Reshaping a nanobody against a bacterial DUF6922 protein

The starting design is a 124-residue nanobody that meets a largely helical patch on a bacterial DUF6922 domain-containing protein.

Target: MRKLPYFLEKYFWDVDFPGIDKKTYSAFIIERILEFGDKKSIRWMMNSFNLDEIKEVIIASRILSKKSANFWQIIFKIERDNILCFRKPSLQKQKMIWKY

Starting nanobody: QVQLVESVGGLVQPGDSLRLSCAASGPDFDDYIMAWFRQVPGKEREFVSHIWTERFPEYADSVEGRFTISRDSAKRTVYLQMNTLAPEDTAAYYCAALDFDIDTRTIDGDYNSWGQGTLVTVSS

Predicted complex (target, then binder):
Amino acid sequence: MRKLPYFLEKYFWDVDFPGIDKKTYSAFIIERILEFGDKKSIRWMMNSFNLDEIKEVIIASRILSKKSANFWQIIFKIERDNILCFRKPSLQKQKMIWKY
Amino acid sequence: QVQLVESVGGLVQPGDSLRLSCAASGPDFDDYIMAWFRQVPGKEREFVSHIWTERFPEYADSVEGRFTISRDSAKRTVYLQMNTLAPEDTAAYYCAALDFDIDTRTIDGDYNSWGQGTLVTVSS
């Protein structure tokens, strides 16, 4: 028995898709669909997870593109200051990268 | 462009209910976020509610719990059920539509289609 619908497989190219459990990997699944999902996949996501779970992923994601984060922020009326992917990296972290 | 026509508003008493509707004409009704805004004369237009599809409403804090947005794709109509009306709800109410492209994650500007507005008066 498949745990995720087969039409999602194309978004999970880097993992063992049959091994993905919806409950255990909810944030990962949501984040991938928010970034790459088509209309059908997004509709499945909205029917499969609580709206609050989805909003929390938008807020907390560090890997969502700024374009996707901006889109979903407008759709769901999320305050931009709450969204981590809009934060600039600190100058201290940049200097540590260049140390070598 | 979608054209939007609101129902007639009304004069009601505090505590009453009123349902507004907004008929949309034009292609691709399902591809819009439909919204309600309101404006008290001399103040900026304020967001009331929007809905994407038939399942994903959002509300301003001032109306949550009292107002319900819904849409009917077959009738190309969006509704605002306003319960427990208070004098501070007195305003011109506008229906609006926002075009967006989910596949490219783009929003085509601000709300670009607006109804003419309808007056709702809650007596004091």

Residues are numbered sequentially along each chain, without an antibody numbering scheme. The nanobody's CDR2 loop rests on target Met46, Ile75 and Phe76, while CDR3 gathers around target Phe71. Every structure here, and every gain, loss or tie, is a computational estimate rather than a measurement. Replacements are always made in the nanobody.

1. Problem: Phe56 in CDR2 rests on target Met46. What does Phe56→Met do? Solution: Predicted binding is about the same, so the starting design remains the running best. Met56 reaches target Met46, Leu51, Ile75 and Phe76, suggesting that a flexible hydrophobic chain can stand in for the ring.

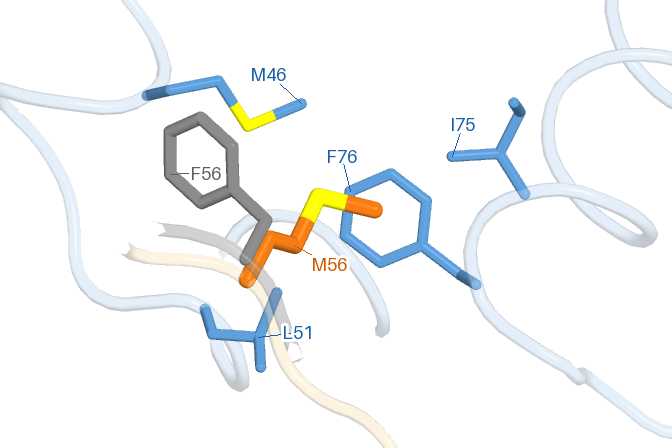
Phe56→Met, with the old side chain gray, the new one orange, and target Met46, Leu51, Ile75 and Phe76 blue. These views use one predicted model apiece and draw its polar contacts as dashes; the text goes by what most predictions agree on, which may be fewer bonds.

2. Problem: Arg55 hydrogen-bonds to target Asn47, Ile102 lies against target Lys39, Ile42 and Phe71, and Thr104's backbone bonds to target Lys67. How do Arg55→Gln, Ile102→Leu and Thr104→Pro fare together? Solution: The variant is a far poorer predicted binder, with no reliable placement. Proline could distort CDR3, but no replacement is isolated.

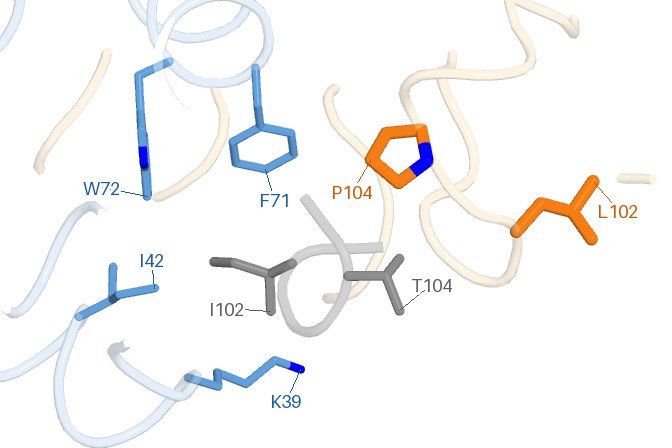
Ile102→Leu and Thr104→Pro, overlaid on the earlier pose near target Lys39, Ile42 and Phe71.

3. Problem: Asp31 forms a salt bridge with target Lys39, and Trp52 covers target Ile42, Met46, Trp72 and Ile75. Arg105 hydrogen-bonds to the target backbone at Ile33, Leu34 and Gly37 and leans on Phe71 and Trp72. What follows from Asp31→Ser, Trp52→Phe and Arg105→Tyr? Solution: The modelled interface deteriorates sharply, leaving no trustworthy pose. Three sets of contacts are altered at once, so the cause is unclear.

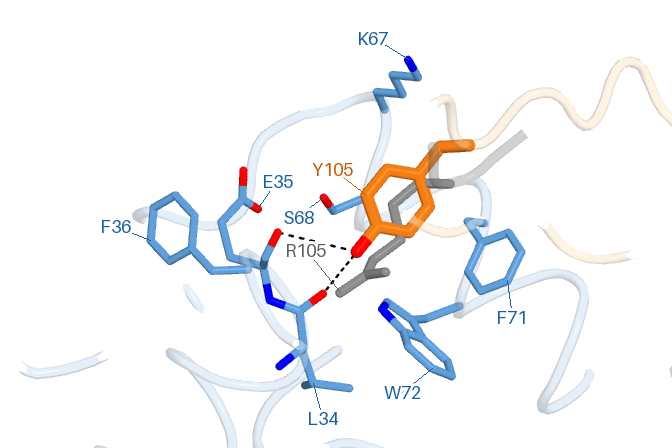
Arg105→Tyr near target Leu34, Ser68, Phe71 and Trp72.

4. Problem: Asp31, Arg55 and Arg105 bond to target Lys39, Asn47 and backbone, respectively. What about Asp31→Glu, Arg55→Gln and Arg105→His? Solution: Predicted binding hardly changes, and the running best stays. Glu31 loses the salt bridge and Gln55 only grazes target Asn47. His105, however, hydrogen-bonds to target Ser68 and the Leu34 backbone while touching Glu35 and Phe71, so it plausibly takes over part of arginine's job.

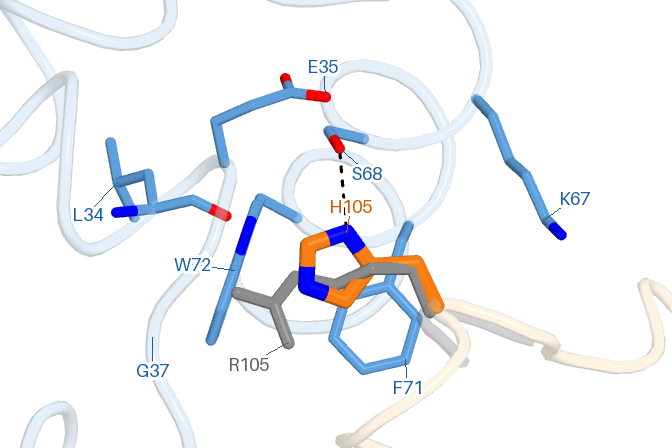
Arg105→His among target Leu34, Glu35, Ser68 and Phe71.

5. Problem: Arg105 bonds to three target backbone positions. What does Arg105→Asp do alone? Solution: This variant is expected to be a much weaker binder, and its placement is uncertain. Backbone carbonyls need hydrogen-bond donors, which a short, negative carboxylate cannot supply, a likely reason for the loss.

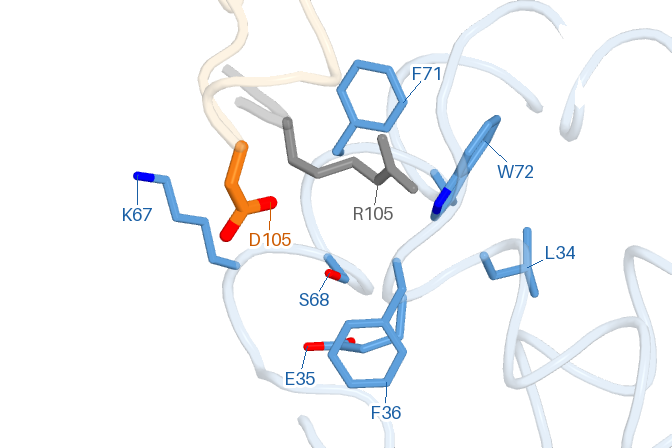
Arg105→Asp near target Leu34, Glu35 and Phe71.

6. Problem: Arg55 bonds to target Asn47, Phe56 touches target Met46, and Ile107 sits on target Phe71 and Ile74. How do Arg55→Gln, Phe56→Gly and Ile107→Leu perform? Solution: They are expected to hurt badly, and no dependable pose emerges. Gln55 is tolerated in variant 4, so suspicion falls on the missing side chain at 56 or the altered branching at 107.

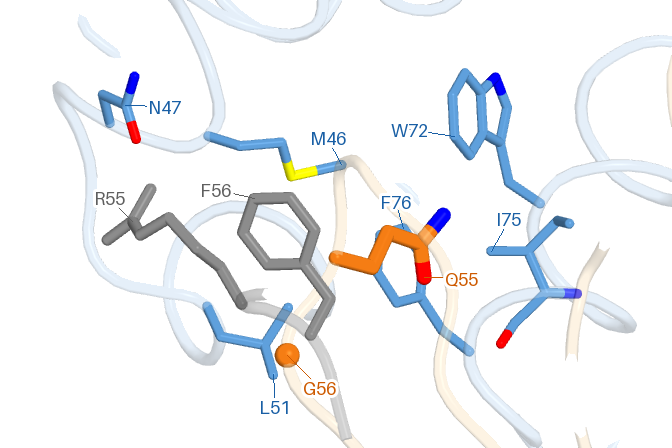
Arg55→Gln and Phe56→Gly, overlaid on the earlier pose near target Met46, Asn47 and Leu51.

7. Problem: His50 bonds to the backbone of target Ile75 and touches Lys77, while Ile102 and Arg105 both contact target Phe71. What comes of His50→Phe, Ile102→Met and Arg105→Gly? Solution: The result is a far poorer predicted binder without a credible pose. Losing side-chain hydrogen bonds at both 50 and 105 may be responsible.

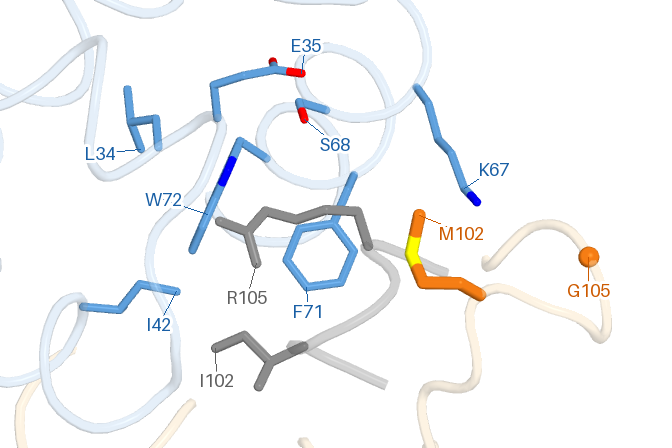
Arg105→Gly and Ile102→Met, overlaid on the earlier pose near target Leu34, Ile42 and Phe71.

8. Problem: Arg105 links the target backbone around Leu34 with Phe71 and Trp72. What does Arg105→Gly do by itself? Solution: The modelled interface deteriorates severely, with no settled placement. Glycine offers no side chain for bonding or packing, and this alone could account for variant 7.

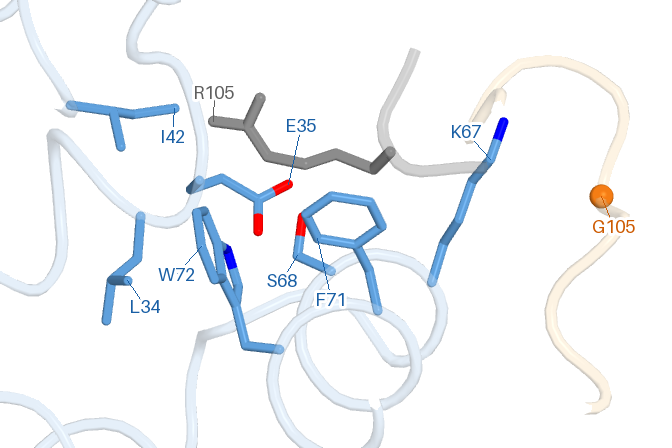
Arg105→Gly, overlaid on the earlier pose near target Leu34, Phe71 and Trp72.

9. Problem: Arg105 donates hydrogen bonds to the target backbone, and threonine also has a donor. How does Arg105→Thr fare? Solution: A much weaker binder is expected, and the pose is unresolved. Threonine's hydroxyl probably lies too close to its own backbone to reach those partners.

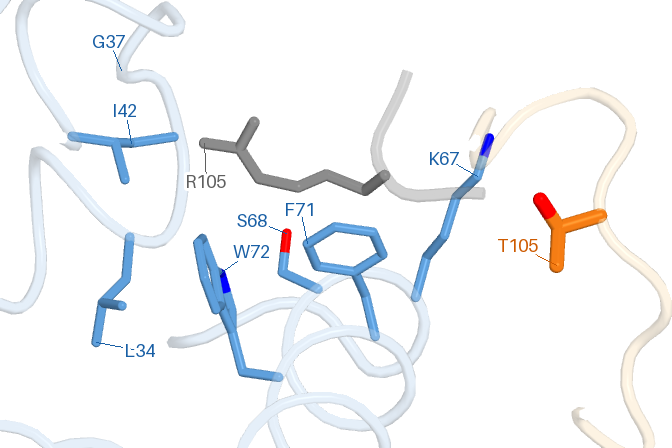
Arg105→Thr, overlaid on the earlier pose near target Leu34, Gly37 and Phe71.

10. Problem: Asp103 in CDR3 only brushes target Asp38 and Lys39. What does Asp103→His change? Solution: The predicted effect is neutral, and the starting design remains the running best. His103 finds no lasting partner, suggesting that this side chain contributes little.

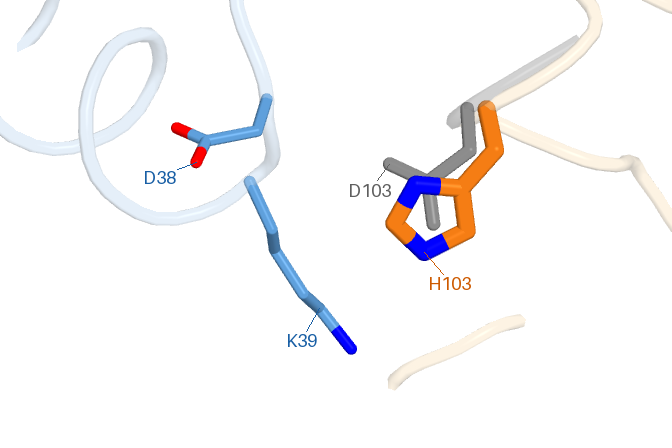
Asp103→His beside target Asp38 and Lys39.

11. Problem: Arg55 hydrogen-bonds to target Asn47. What happens with Arg55→Leu? Solution: The modelled interface improves, and this becomes the running best. Leu55 lightly touches target Arg43, Met46 and Asn47, and nanobody Ile102 takes over from Arg105 against target Trp72. Removing a positive charge near target Arg43 may help, as may leucine's nonpolar surface, since neutral Gln55 brings no gain in variant 4's combination.

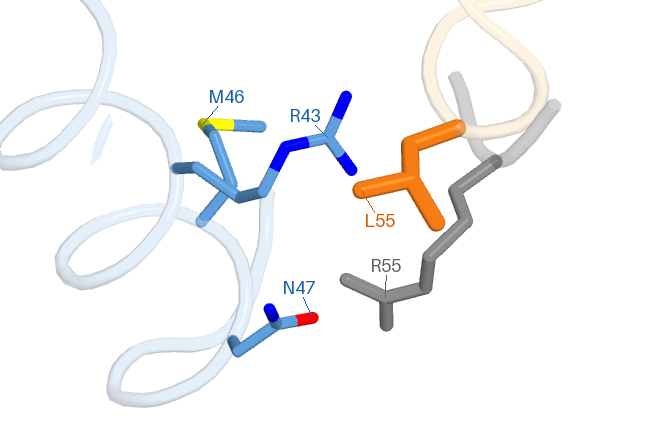
Arg55→Leu beside target Arg43, Met46 and Asn47.

12. Problem: With Leu55 in place, Phe56 contacts target Met46, Leu51 and Phe76. What does Phe56→Tyr do? Solution: The variant is a better predicted binder and is carried forward. Tyr56 itself keeps only target Met46, but nanobody Trp52 gains target Phe76 and Ile107 gains target Ile75, while Ile102 leaves target Trp72. No new hydrogen bond appears, so the benefit may come from repacking.

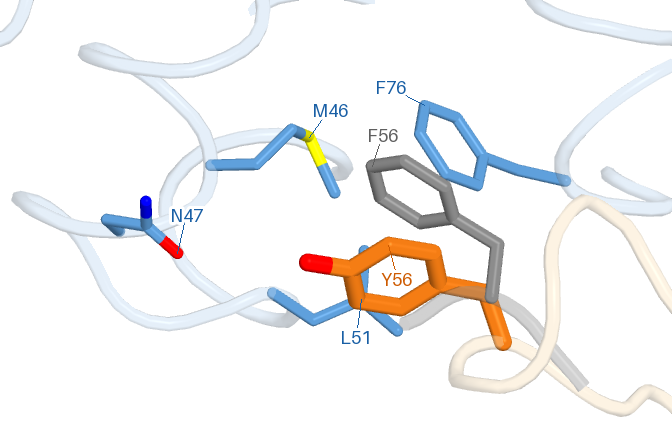
Phe56→Tyr among target Met46, Asn47, Leu51 and Phe76.

13. Problem: Trp52 now covers target Met46, Trp72, Ile75 and Phe76, while Leu98 and Asp101 graze target Ile74 and Phe71, respectively. How do Trp52→Phe, Leu98→Arg and Asp101→Asn fare? Solution: The trio is expected to help and joins the running best. Phe52 sits against target Phe71, Trp72 and Ile75, while Arg98 and Asn101 remain marginal. Nanobody Glu54 gains a salt bridge to target Lys39, though Glu58 loses one to target Lys55. The smaller ring may let CDR2 reseat, but the three replacements share the credit.

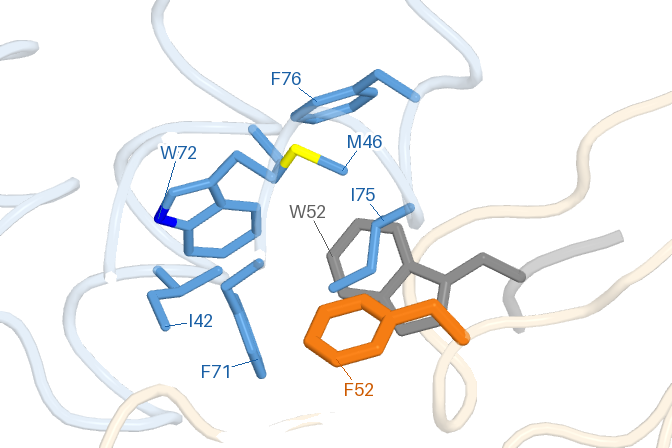
Trp52→Phe among target Met46, Phe71, Trp72 and Ile75.

14. Problem: Asp108 in CDR3 has no persistent target contact. What is the effect of Asp108→Glu? Solution: This is expected to be a far weaker binder. Glu108 also lacks a steady partner, yet nanobody Phe52 leaves target Phe71 and the Glu54 bridge to target Lys39 disappears. Direct contacts do not explain this; perhaps aspartate supports the loop's shape.

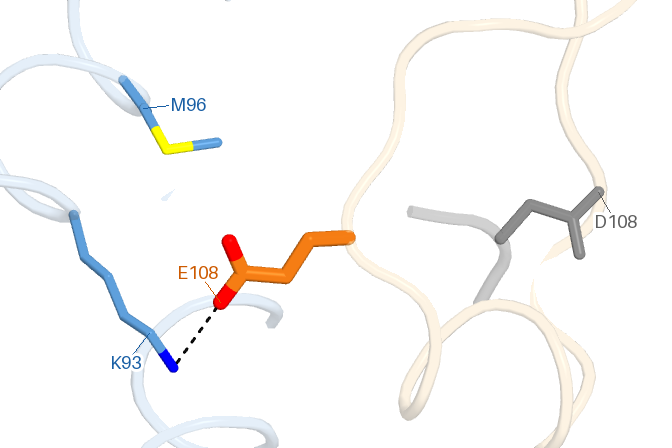
Asp108→Glu near target Lys93 and Met96, with the old binder overlaid on the new pose.

15. Problem: Asp103 now holds no steady target contact. What about Asp103→Leu? Solution: Predicted binding is essentially unchanged, and the running best stays. Leu103 merely skims target Asp38, again suggesting a permissive position at the interface's edge.

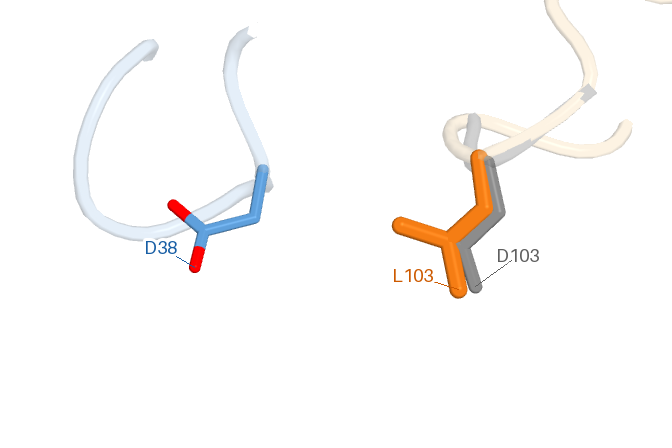
Asp103→Leu beside target Asp38.

16. Problem: Arg105 retains its three backbone partners and now rests on target Ser68 and Phe71. How does Arg105→Ser fare? Solution: The modelled interface deteriorates greatly. Ser105 holds no lasting contact and the nanobody shifts, with Tyr59 and Asp61 now bonding to target Lys77. Serine is probably too short to anchor CDR3.

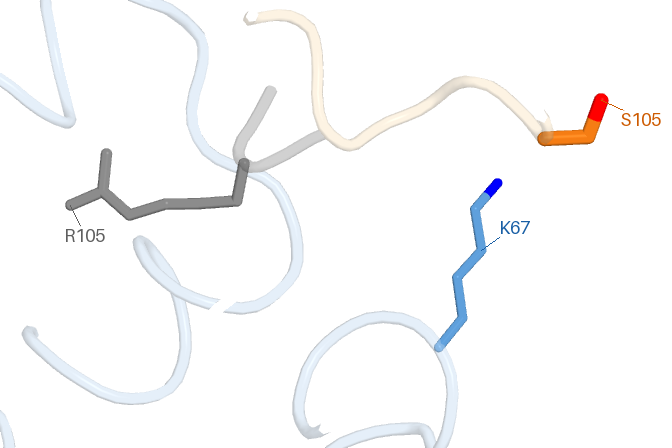
Arg105→Ser near target Lys67, with the old binder overlaid on the new pose.

17. Problem: Glu54 pairs with target Lys39 and Arg43, Leu55 leans on target Arg43, and Thr104's backbone bonds to target Lys67. What do Glu54→Arg, Leu55→Gln and Thr104→Asn do? Solution: The variant is a poorer predicted binder. Arg54 loses both salt bridges, Gln55 just brushes target Asn47, and Asn104 keeps the backbone bond. Charge reversal beside two positive residues is a plausible cause, though it is not isolated.

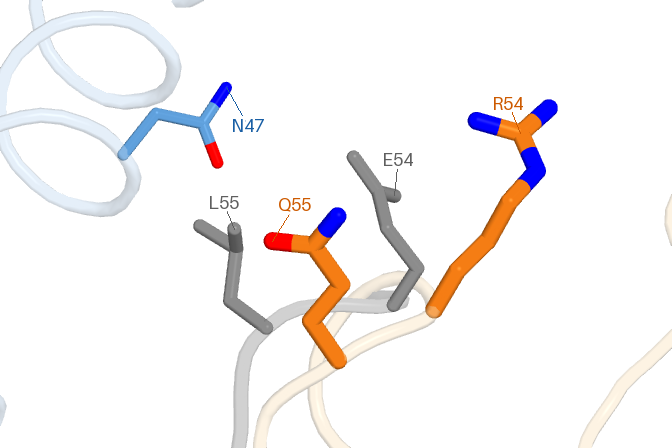
Leu55→Gln and Glu54→Arg near target Asn47, with the old binder overlaid on the new pose.

18. Problem: Arg105 still bonds to the target backbone at Ile33, Leu34 and Gly37. What does Arg105→Asp do in the current design? Solution: It is expected to hurt severely, leaving no reliable pose. The gains elsewhere apparently cannot offset losing this donor.

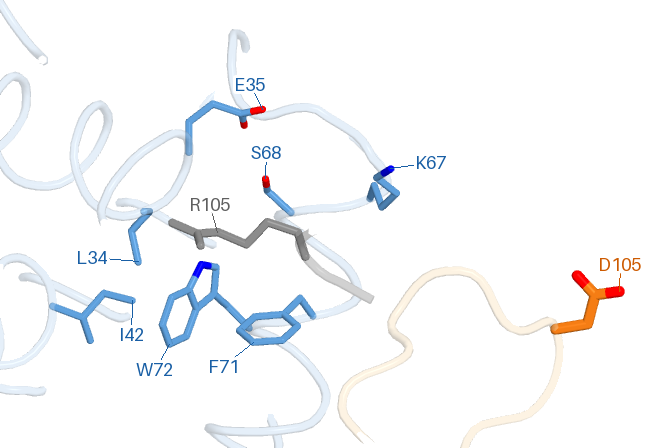
Arg105→Asp, overlaid on the earlier pose near target Leu34, Glu35 and Phe71.

The overall best is variant 13, carrying Trp52→Phe, Arg55→Leu, Phe56→Tyr, Leu98→Arg and Asp101→Asn. It is a far better predicted binder than the start, with a confidently modelled interface.

Final nanobody: QVQLVESVGGLVQPGDSLRLSCAASGPDFDDYIMAWFRQVPGKEREFVSHIFTELYPEYADSVEGRFTISRDSAKRTVYLQMNTLAPEDTAAYYCAARDFNIDTRTIDGDYNSWGQGTLVTVSS

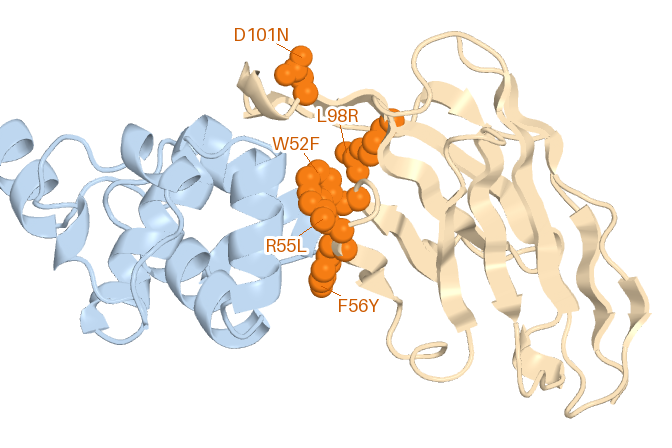
The final complex, with the target pale blue, the nanobody pale orange and the changed side chains as orange spheres.

Above all, the predictions favor a hydrogen-bond donor at nanobody position 105 that reaches the target backbone around Leu34. Arginine serves, and histidine is tolerated in one combination. They also favor aromatic rings at 52 and 56 against the hydrophobic surface formed by target Met46, Phe71, Trp72, Ile75 and Phe76, with Glu54 and Leu55 facing the Lys39 and Arg43 patch. His50, Phe100, Ile102 and Ile107 supply further contacts, though none is tested alone, and position 103 appears flexible in its demands. The changes to avoid are glycine, serine, threonine or aspartate at 105, glutamate at 108 and, less certainly, a positive charge at 54 or glycine at 56.